Antibody variants against a PemK/MazF family toxin

The target was a type II toxin-antitoxin system PemK/MazF family toxin from Bacilli.

Target sequence: MKVSKGEVFNCVIGENLGHEQCDTRPVVVISSSFINCRTSTILVAPLSTNVVKKTIIKNGREREVLRFSTQVLLRPNEYNFLSAESVVKLDQLKTVSKDRLLAKLGNLDISTIKFLDKKICQYLDIE

Starting antibody Fv, numbered sequentially along each chain: VH: QVQLVQSGAEVKKPGSSVKVSCKASGYTSDRAIVSWVRQAPGQGLEWIGGILIISDLTNYNAKFQGRVTITVDKSTTTAYMELSSLRSEDTAVYFCARIEFGEEREENEVWGQGTTVTVSS VL: DIQMTQSPSSLSASVGDRVTITCKASQSIFFNLAWYQQKPGKAPKFLIYAISNRASGVPDRFSGSGSGTDFTLTISSLQPEDFATYFCQQRSKSPFTFGQGTKLEIK

Modelled complex:
């Protein structure tokens, strides 16, 4: 199965320890398309609808931003696979087997992918 | 299109076990889930669990924890659901469903004809 | 567990009517919503997946929509073969629960 960076898949998430339950959740493919074709596992970031915001002052004006700098907001009017505002949780990067990938939901646009990369670099303290 | 044929009706005593089979015929894909769902007389649908074919990863409803085992025999394209320690409230029609995932958000799902399991003393 | 609540529980309608059935999830399920049609003595029939995609062979009069936690199945012009029980199912968080069903009867 071919898997490209910035693709969004429905994915089986969870561990079979003590409770045989696995959830299904959208994930964004973070690892490069070049590496993905050469491995059985890929790096993904999960989506969540638990969107938390805070108020800040910028240029003398109040603005509402995401509470956590490790998250990226996705809106349902931009992506038809979303039922509500969602965040990509870059503090919860996870390696998963390609076997856990179910339906492909769509792709993030290039500007969003670049923004995800920038946020990952910030999280990892990479200049 | 895939067709699913389930094993025949069963009458069981409380405390025993039942193993229902679900054989797929036609062309099948490894990118698939087989789910098991039951329906008690006059009631709605209850999800029991499922298995991701390619990896044998099982997913069970905690309600059935410790009593259900779902397996697949890939050589015969047959899924099995075994329910142990049967009780009268386990009397239901048991269905299998096979969900296959295509490219570009395509899903194809077919159901077996159902297997009636009656638990009585 | 995610509770799926359908409304109404039963509905009487005539051939040619437009019918809507709603399904409300107790928390977000993303797009992981399916609809099924079931006739007495039969297995459920796969109708709609991912909120709005019709399964193969399902007529255009069936449509699905929804956002957030609120989802709708619409039948634009009822046919005699549409009288059945309809179920929604969420496939996001285990256990993958069904709504209680909506029985659609002829008036």
């Amino acid at each position: 199965m071919k898997v490209s960076k910035g693709e969004v898949f429905n994915c089986v998430i969870g561990e079979n320890l003590g409770h045989e339950q696995c959830d299904t959740r959208p994930v964004v493919v973070i690892s490069s398309s070049f590496i993905n074709c050469r491995t059985s596992t890929i790096l993904v970031a999960p989506l969540s609808t638990n969107v938390v915001k805070k108020t800040i002052i910028k240029n003398g004006r109040e603005r509402e931003v995401l509470r956590f700098s490790t998250q990226v907001l996705l809106r349902p009017n931009e992506y038809n696979f979303l039922s509500a505002e969602s965040v990509v949780k870059l503090d919860q990067l996870k390696t998963v087997s390609k076997d856990r990938l179910l339906a492909k939901l769509g792709n993030l646009d290039i500007s969003t992918i670049k923004f995800l990369d920038k946020k990952i670099c910030q999280y990892l303290d990479i200049e | 299109q895939v067709q699913l044929v389930q094993s025949g009706a069963e009458v069981k005593k409380p405390g025993s076990s039942v193993k229902v089979s679900c054989k797929a015929s036609g062309y099948t894909s490894d990118r698939a889930i087989v789910s098991w769902v039951r329906q008690a007389p006059g009631q709605g649908l209850e999800w029991i669990g499922g298995i991701l074919i390619i990896s044998d990863l099982t997913n069970y409803n905690a309600k059935f924890q410790g009593r259900v085992t779902i397996t697949v025999d890939k050589s015969t394209t047959t899924a099995y659901m075994e329910l142990s320690s049967l009780r009268s409230e386990d009397t239901a029609v048991y269905f299998c469903a096979r969900i296959e995932f295509g490219e570009e958000r395509e899903e194809n799902e077919v159901w077996g004809q159902g297997t009636t399991v009656t638990v009585s003393s | 567990d995610i509770q799926m609540t359908q409304s109404p529980s039963s509905l009487s309608a005539s051939v040619g009517d437009r019918v809507t059935i709603t399904c409300k999830a107790s928390q977000s399920i993303f797009f992981n919503l399916a609809w099924y049609q079931q006739k007495p003595g039969k297995a459920p029939k796969f109708l709609i997946y991912a909120i709005s995609n019709r399964a193969s062979g399902v007529p255009d009069r069936f449509s699905g929509s929804g956002s957030g936690t609120d989802f709708t199945l619409t039948i634009s012009s009822l046919q005699p073969e549409d009288f059945a029980t309809y179920f929604c199912q969420q496939r996001s968080k285990s256990p993958f629960t069904f709504g209680q069903g909506t029985k659609l009867e002829i008036k």

Nothing was measured in a lab; every structure and every effect on binding was a model's prediction.

Mutant 1. Following heavy-chain N59W, the antibody was predicted to bind about as tightly as its parent, the starting design. In CDR-H2, Asn59 had rested against the target's loop residue Cys22 and hydrogen-bonded to its backbone. Tryptophan kept both interactions and reached target Val12, but light-chain Ser94 lost a hydrogen bond to target Asp23. Gain and loss may have cancelled, and the parent stayed unchanged.

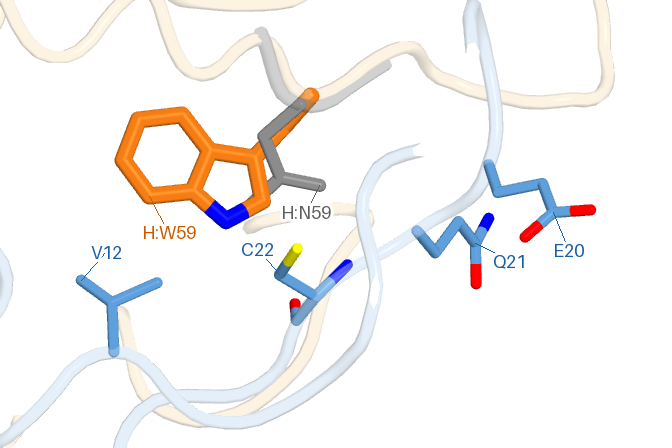
Heavy-chain N59W, with the old side chain in gray, the new one in orange, and target Val12, Glu20, Gln21 and Cys22 in blue. These views use one predicted model apiece and draw its polar contacts as dashes; the text follows the consensus of the predictions, so the two can differ.

Mutant 2. For heavy-chain R105Y with light-chain S92L, predicted affinity declined sharply. Arg105 in CDR-H3 had hydrogen-bonded to target Asn80 and leaned on target Leu105, while Ser92 in CDR-L3 had held the backbone of target Thr24 through both its own backbone and its hydroxyl. Leucine lacks that hydroxyl, but the mutant could not be placed reliably, and neither substitution could be blamed alone.

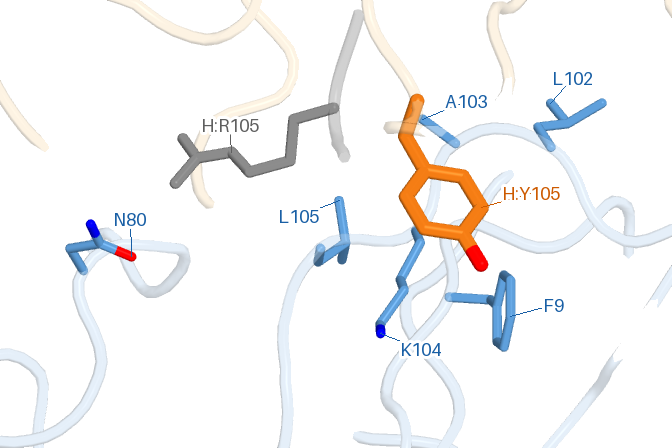
Heavy-chain R105Y, overlaid on the parent's pose, near target Asn80 and Leu105.

Mutant 3. The predicted effect of light-chain S94R was strongly unfavorable for binding. Ser94 in CDR-L3 had sat against target Gln21, its backbone hydrogen-bonded to target Asp23. Arginine might seem a good match for this acidic loop, yet no dependable binding arrangement emerged. Its long side chain may have needed more room than the site offered.

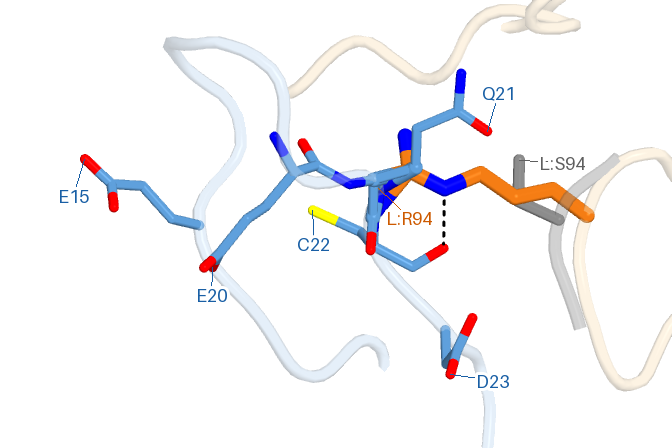
Light-chain S94R beside target Glu20, Gln21, Cys22 and Asp23.

Mutant 4. Judged against the parent, heavy-chain T58S with light-chain S92L conferred greatly diminished predicted binding. Thr58 in CDR-H2 had bonded to target Asn16 through its backbone, which serine could in principle also do. The new contacts were uncertain, but a second large drop involving S92L cast suspicion on putting a bulkier, nonpolar residue beside target Thr24.

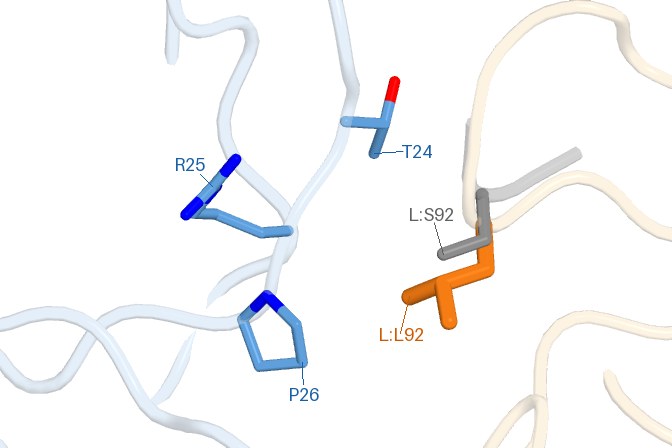
Light-chain S92L beside target Thr24, Arg25 and Pro26.

Mutant 5. Following heavy-chain R105F and light-chain S94T, the antibody was expected to bind far less tightly. Phenylalanine cannot reproduce arginine's hydrogen bond to target Asn80, and threonine adds a branch where serine had fitted against target Gln21. Either could have mattered, and the modelled complex was too uncertain to separate them.

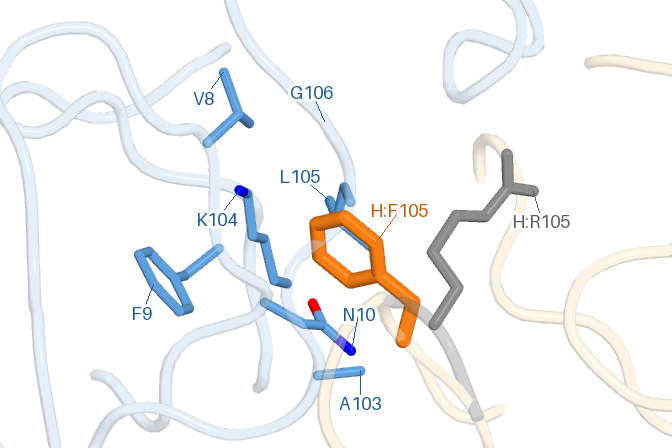
Heavy-chain R105F, overlaid on the parent's pose, near target Ala103, Lys104 and Leu105.

Mutant 6. For light-chain F30Q with S94Y, computed affinity fell steeply. Phe30 in CDR-L1 had covered a broad target patch formed by Arg25, Pro26, Leu47, Ser48 and Thr49. Glutamine would offer that patch less nonpolar surface, while tyrosine might crowd the target loop around Gln21. Both explanations remained inferences, since the mutant had no trustworthy placement.

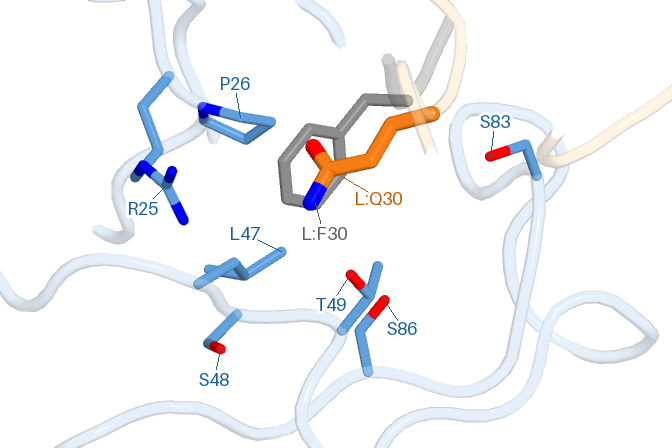
Light-chain F30Q, overlaid on the parent's pose, near target Arg25, Pro26, Leu47, Ser48 and Thr49.

Mutant 7. Light-chain F30W had a strongly unfavorable effect on predicted binding. Tryptophan preserved the aromatic character of Phe30, yet the model could no longer position the antibody with confidence. The target patch around Pro26 and Leu47 may suit the particular size and shape of a phenyl ring.

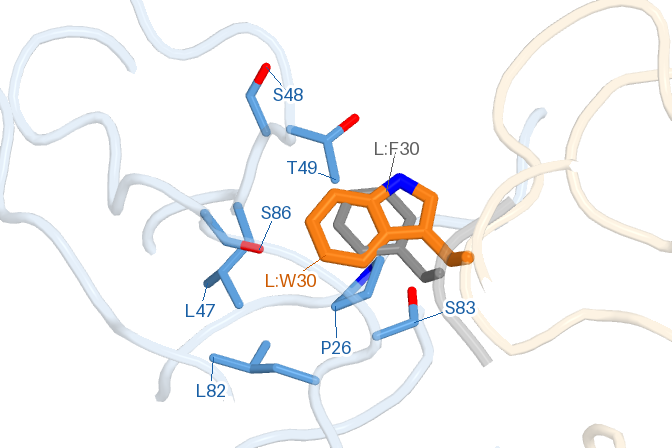
Light-chain F30W among target Pro26, Leu47, Ser48, Thr49 and Ser83.

Mutant 8. Compared with the parent, heavy-chain T58S conferred essentially no change in predicted binding and was not kept. Serine made no lasting contact in place of the bond to target Asn16. Elsewhere, light-chain Asn32 gained a hydrogen bond to target Thr24, and light-chain Gly68 lost one to target Ser83. This neutral result pointed to light-chain S92L as the likelier problem in mutant 4.

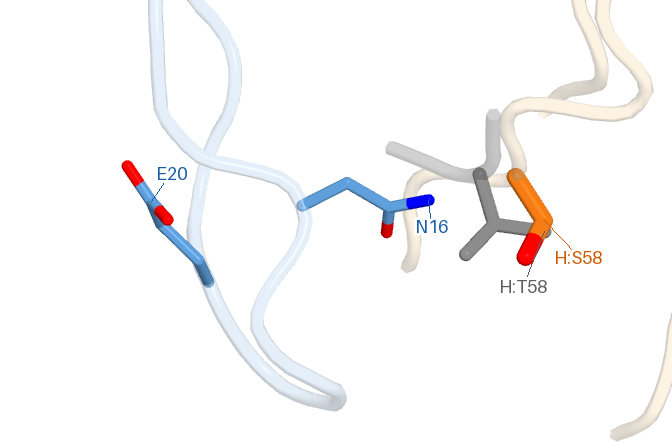
Heavy-chain T58S near target Asn16 and Glu20.

Mutant 9. Following light-chain F31Y and P95T, the antibody was predicted to bind much less tightly. Phe31 in CDR-L1 had nestled against target Asn10, Phe81 and Leu105, whereas Pro95 in CDR-L3 had only grazed target Gln21. No reliable new contacts could be read. Tyrosine's hydroxyl may have fitted poorly, or losing proline may have loosened CDR-L3.

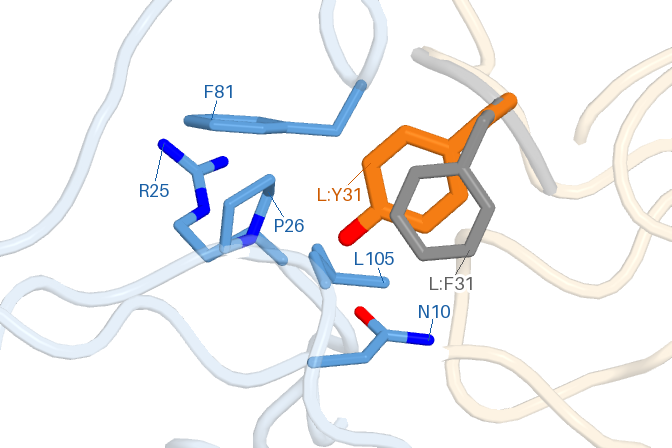
Light-chain F31Y beside target Asn10, Pro26, Phe81 and Leu105.

Mutant 10. For heavy-chain L52N with T58S, modelled affinity declined sharply, leaving no convincing complex. Leu52 in CDR-H2 had merely brushed target Asp99, Arg100 and Leu102. Because T58S alone was neutral, L52N was the likelier cause. Such slight contacts did not explain the drop, though leucine may have supported the shape of its own loop.

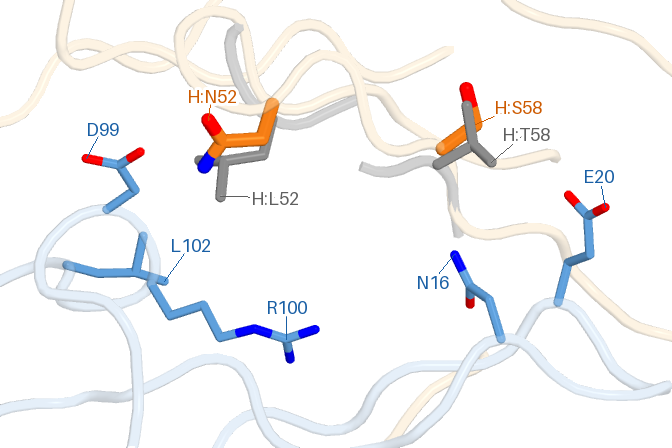
Heavy-chain L52N and T58S, overlaid on the parent's pose, with target Asn16, Glu20, Asp99, Arg100 and Leu102.

Mutant 11. The computed effect of heavy-chain R31F with R105W was highly unfavorable for binding. Arg31 in CDR-H1 had lain against target Met1 and hydrogen-bonded to the backbone of target Leu102. Phenylalanine's ring cannot make that bond, and tryptophan might not reproduce the one from heavy-chain Arg105 to target Asn80. The mutant's position was unresolved, as was each substitution's share of the loss.

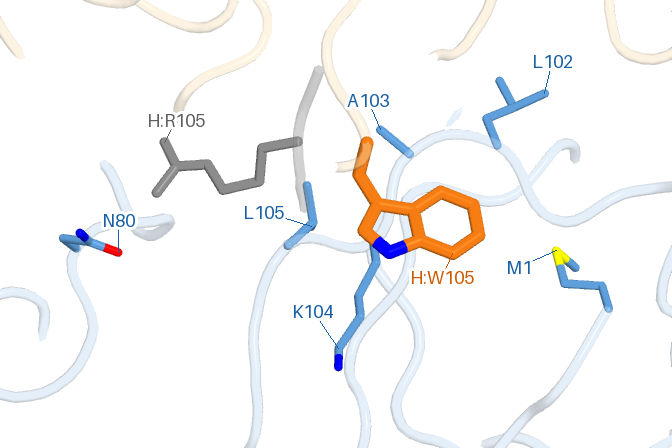
Heavy-chain R105W, overlaid on the parent's pose, near target Asn80, Lys104 and Leu105.

Mutant 12. Against the parent, heavy-chain F101L with light-chain P95S conferred much weaker predicted binding. Phe101 in CDR-H3 had pressed on target Leu102, which a smaller leucine might cover less well. This was also the second large loss involving light-chain Pro95, but neither change was tested alone, and the new interface could not be modelled reliably.

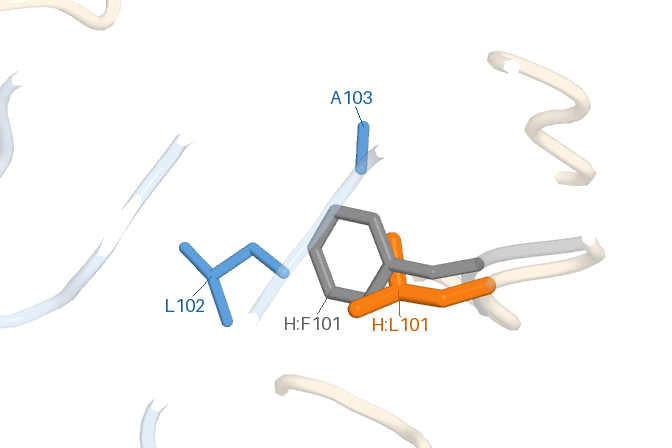
Heavy-chain F101L beside target Leu102 and Ala103.

Mutant 13. Following heavy-chain S55A and light-chain N32S, the antibody was predicted to bind more tightly, and it became the parent. Ala55 in CDR-H2 skimmed target Asp99 as serine had, and Ser32 in CDR-L1 kept the hydrogen bond to target Asn10. Heavy-chain Leu52 settled onto target Leu102, while light-chain Gly68 lost its bond to target Ser83. Closer hydrophobic packing may have helped, but the substituted residues' own contacts did not explain the gain.

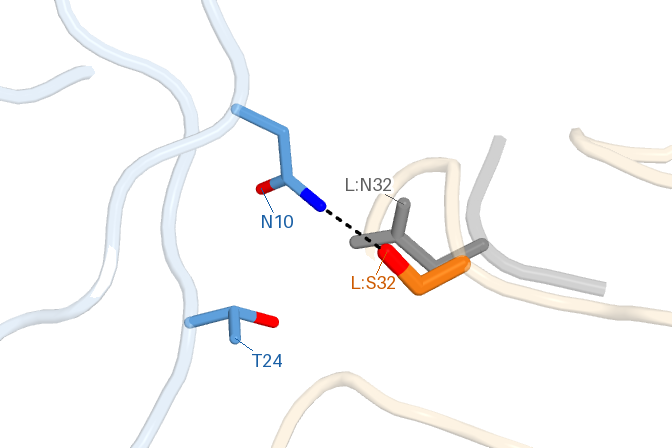
Light-chain N32S near target Asn10 and Thr24.

Mutant 14. For light-chain F31Q with S32N, predicted affinity improved, and both were carried forward. In the parent, Phe31 had contacted target Pro26, Phe81 and Leu105; glutamine kept only the last. The restored Asn32 hydrogen-bonded to both target Asn10 and the backbone of target Thr24. Also in the light chain, Phe30 gained contact with target Arg25, Gly68 bonded to target Ser83 again, and Ser92 gained a bond to target Thr24 as Arg91 lost one. A better polar network may have outweighed the lost aromatic packing, although neither substitution was isolated.

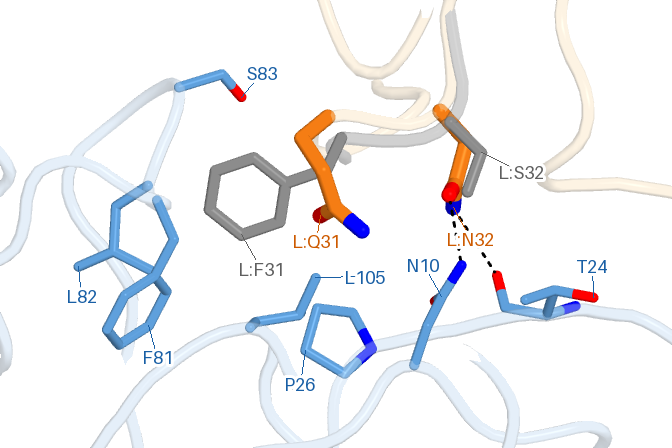
Light-chain F31Q and S32N with target Asn10, Thr24, Pro26, Phe81 and Leu105.

Mutant 15. On this parent, the predicted effect of heavy-chain N59W was favorable for binding, and it was kept. Tryptophan gave up asparagine's hydrogen bond to target Cys22 but spread across target Val12, Glu20, Gln21 and Cys22. Light-chain Ser94 traded its contacts with target Gln21 and Asp23 for hydrogen bonds to the Cys22 backbone. Heavy-chain Leu57 left that cysteine, and heavy-chain Glu107 reached target Ala103. The same substitution had been neutral in mutant 1, so the broad ring's benefit apparently depended on the intervening changes.

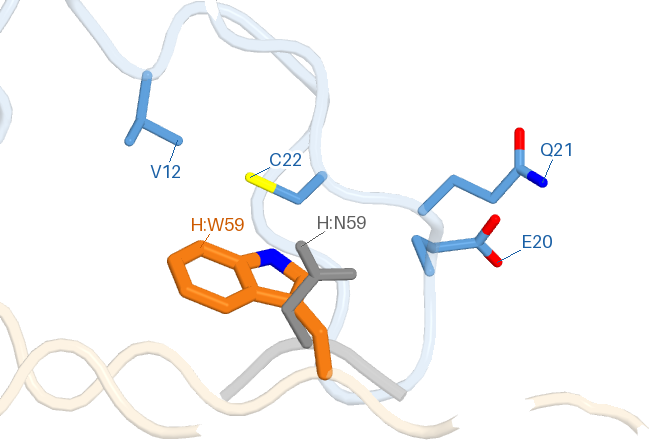
Heavy-chain N59W beside target Val12, Glu20, Gln21 and Cys22.

Mutant 15 was the best design overall, with far better predicted binding than the start. It carried heavy-chain S55A and N59W and light-chain F31Q.

Final sequence: VH: QVQLVQSGAEVKKPGSSVKVSCKASGYTSDRAIVSWVRQAPGQGLEWIGGILIIADLTWYNAKFQGRVTITVDKSTTTAYMELSSLRSEDTAVYFCARIEFGEEREENEVWGQGTTVTVSS VL: DIQMTQSPSSLSASVGDRVTITCKASQSIFQNLAWYQQKPGKAPKFLIYAISNRASGVPDRFSGSGSGTDFTLTISSLQPEDFATYFCQQRSKSPFTFGQGTKLEIK

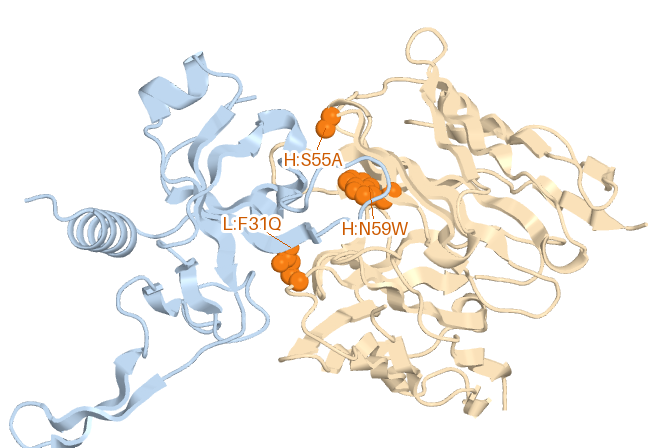
The final complex, with the target in pale blue, the antibody in pale orange and the side chains that differ from the start as orange spheres.

In the light chain, the predictions favored phenylalanine at position 30, covering the target patch around Pro26 and Leu47, with polar neighbors. In the final model, Gln31 and Asn32 both hydrogen-bonded to target Asn10, while the small serines at 92 and 94 held the target backbone at Thr24 and Cys22.

In the heavy chain, they favored hydrophobic Ile33, Leu52 and Phe101 around target Leu102, with Arg31 bonding to the nearby target backbone and Arg105 lying against target Leu105. Ile54 and a small Ala55 met target Asp99. Tryptophan at 59 suited the target's Glu20 to Cys22 loop once heavy-chain Ala55 and light-chain Gln31 were present.

The clearest things to avoid, by these predictions, were tryptophan at light-chain 30 and arginine at light-chain 94, followed by leucine at light-chain 92 and asparagine at heavy-chain 52. Aromatics at heavy-chain 105 and replacements of light-chain Pro95 also accompanied large predicted losses, but only in paired substitutions, so their individual cost remained uncertain.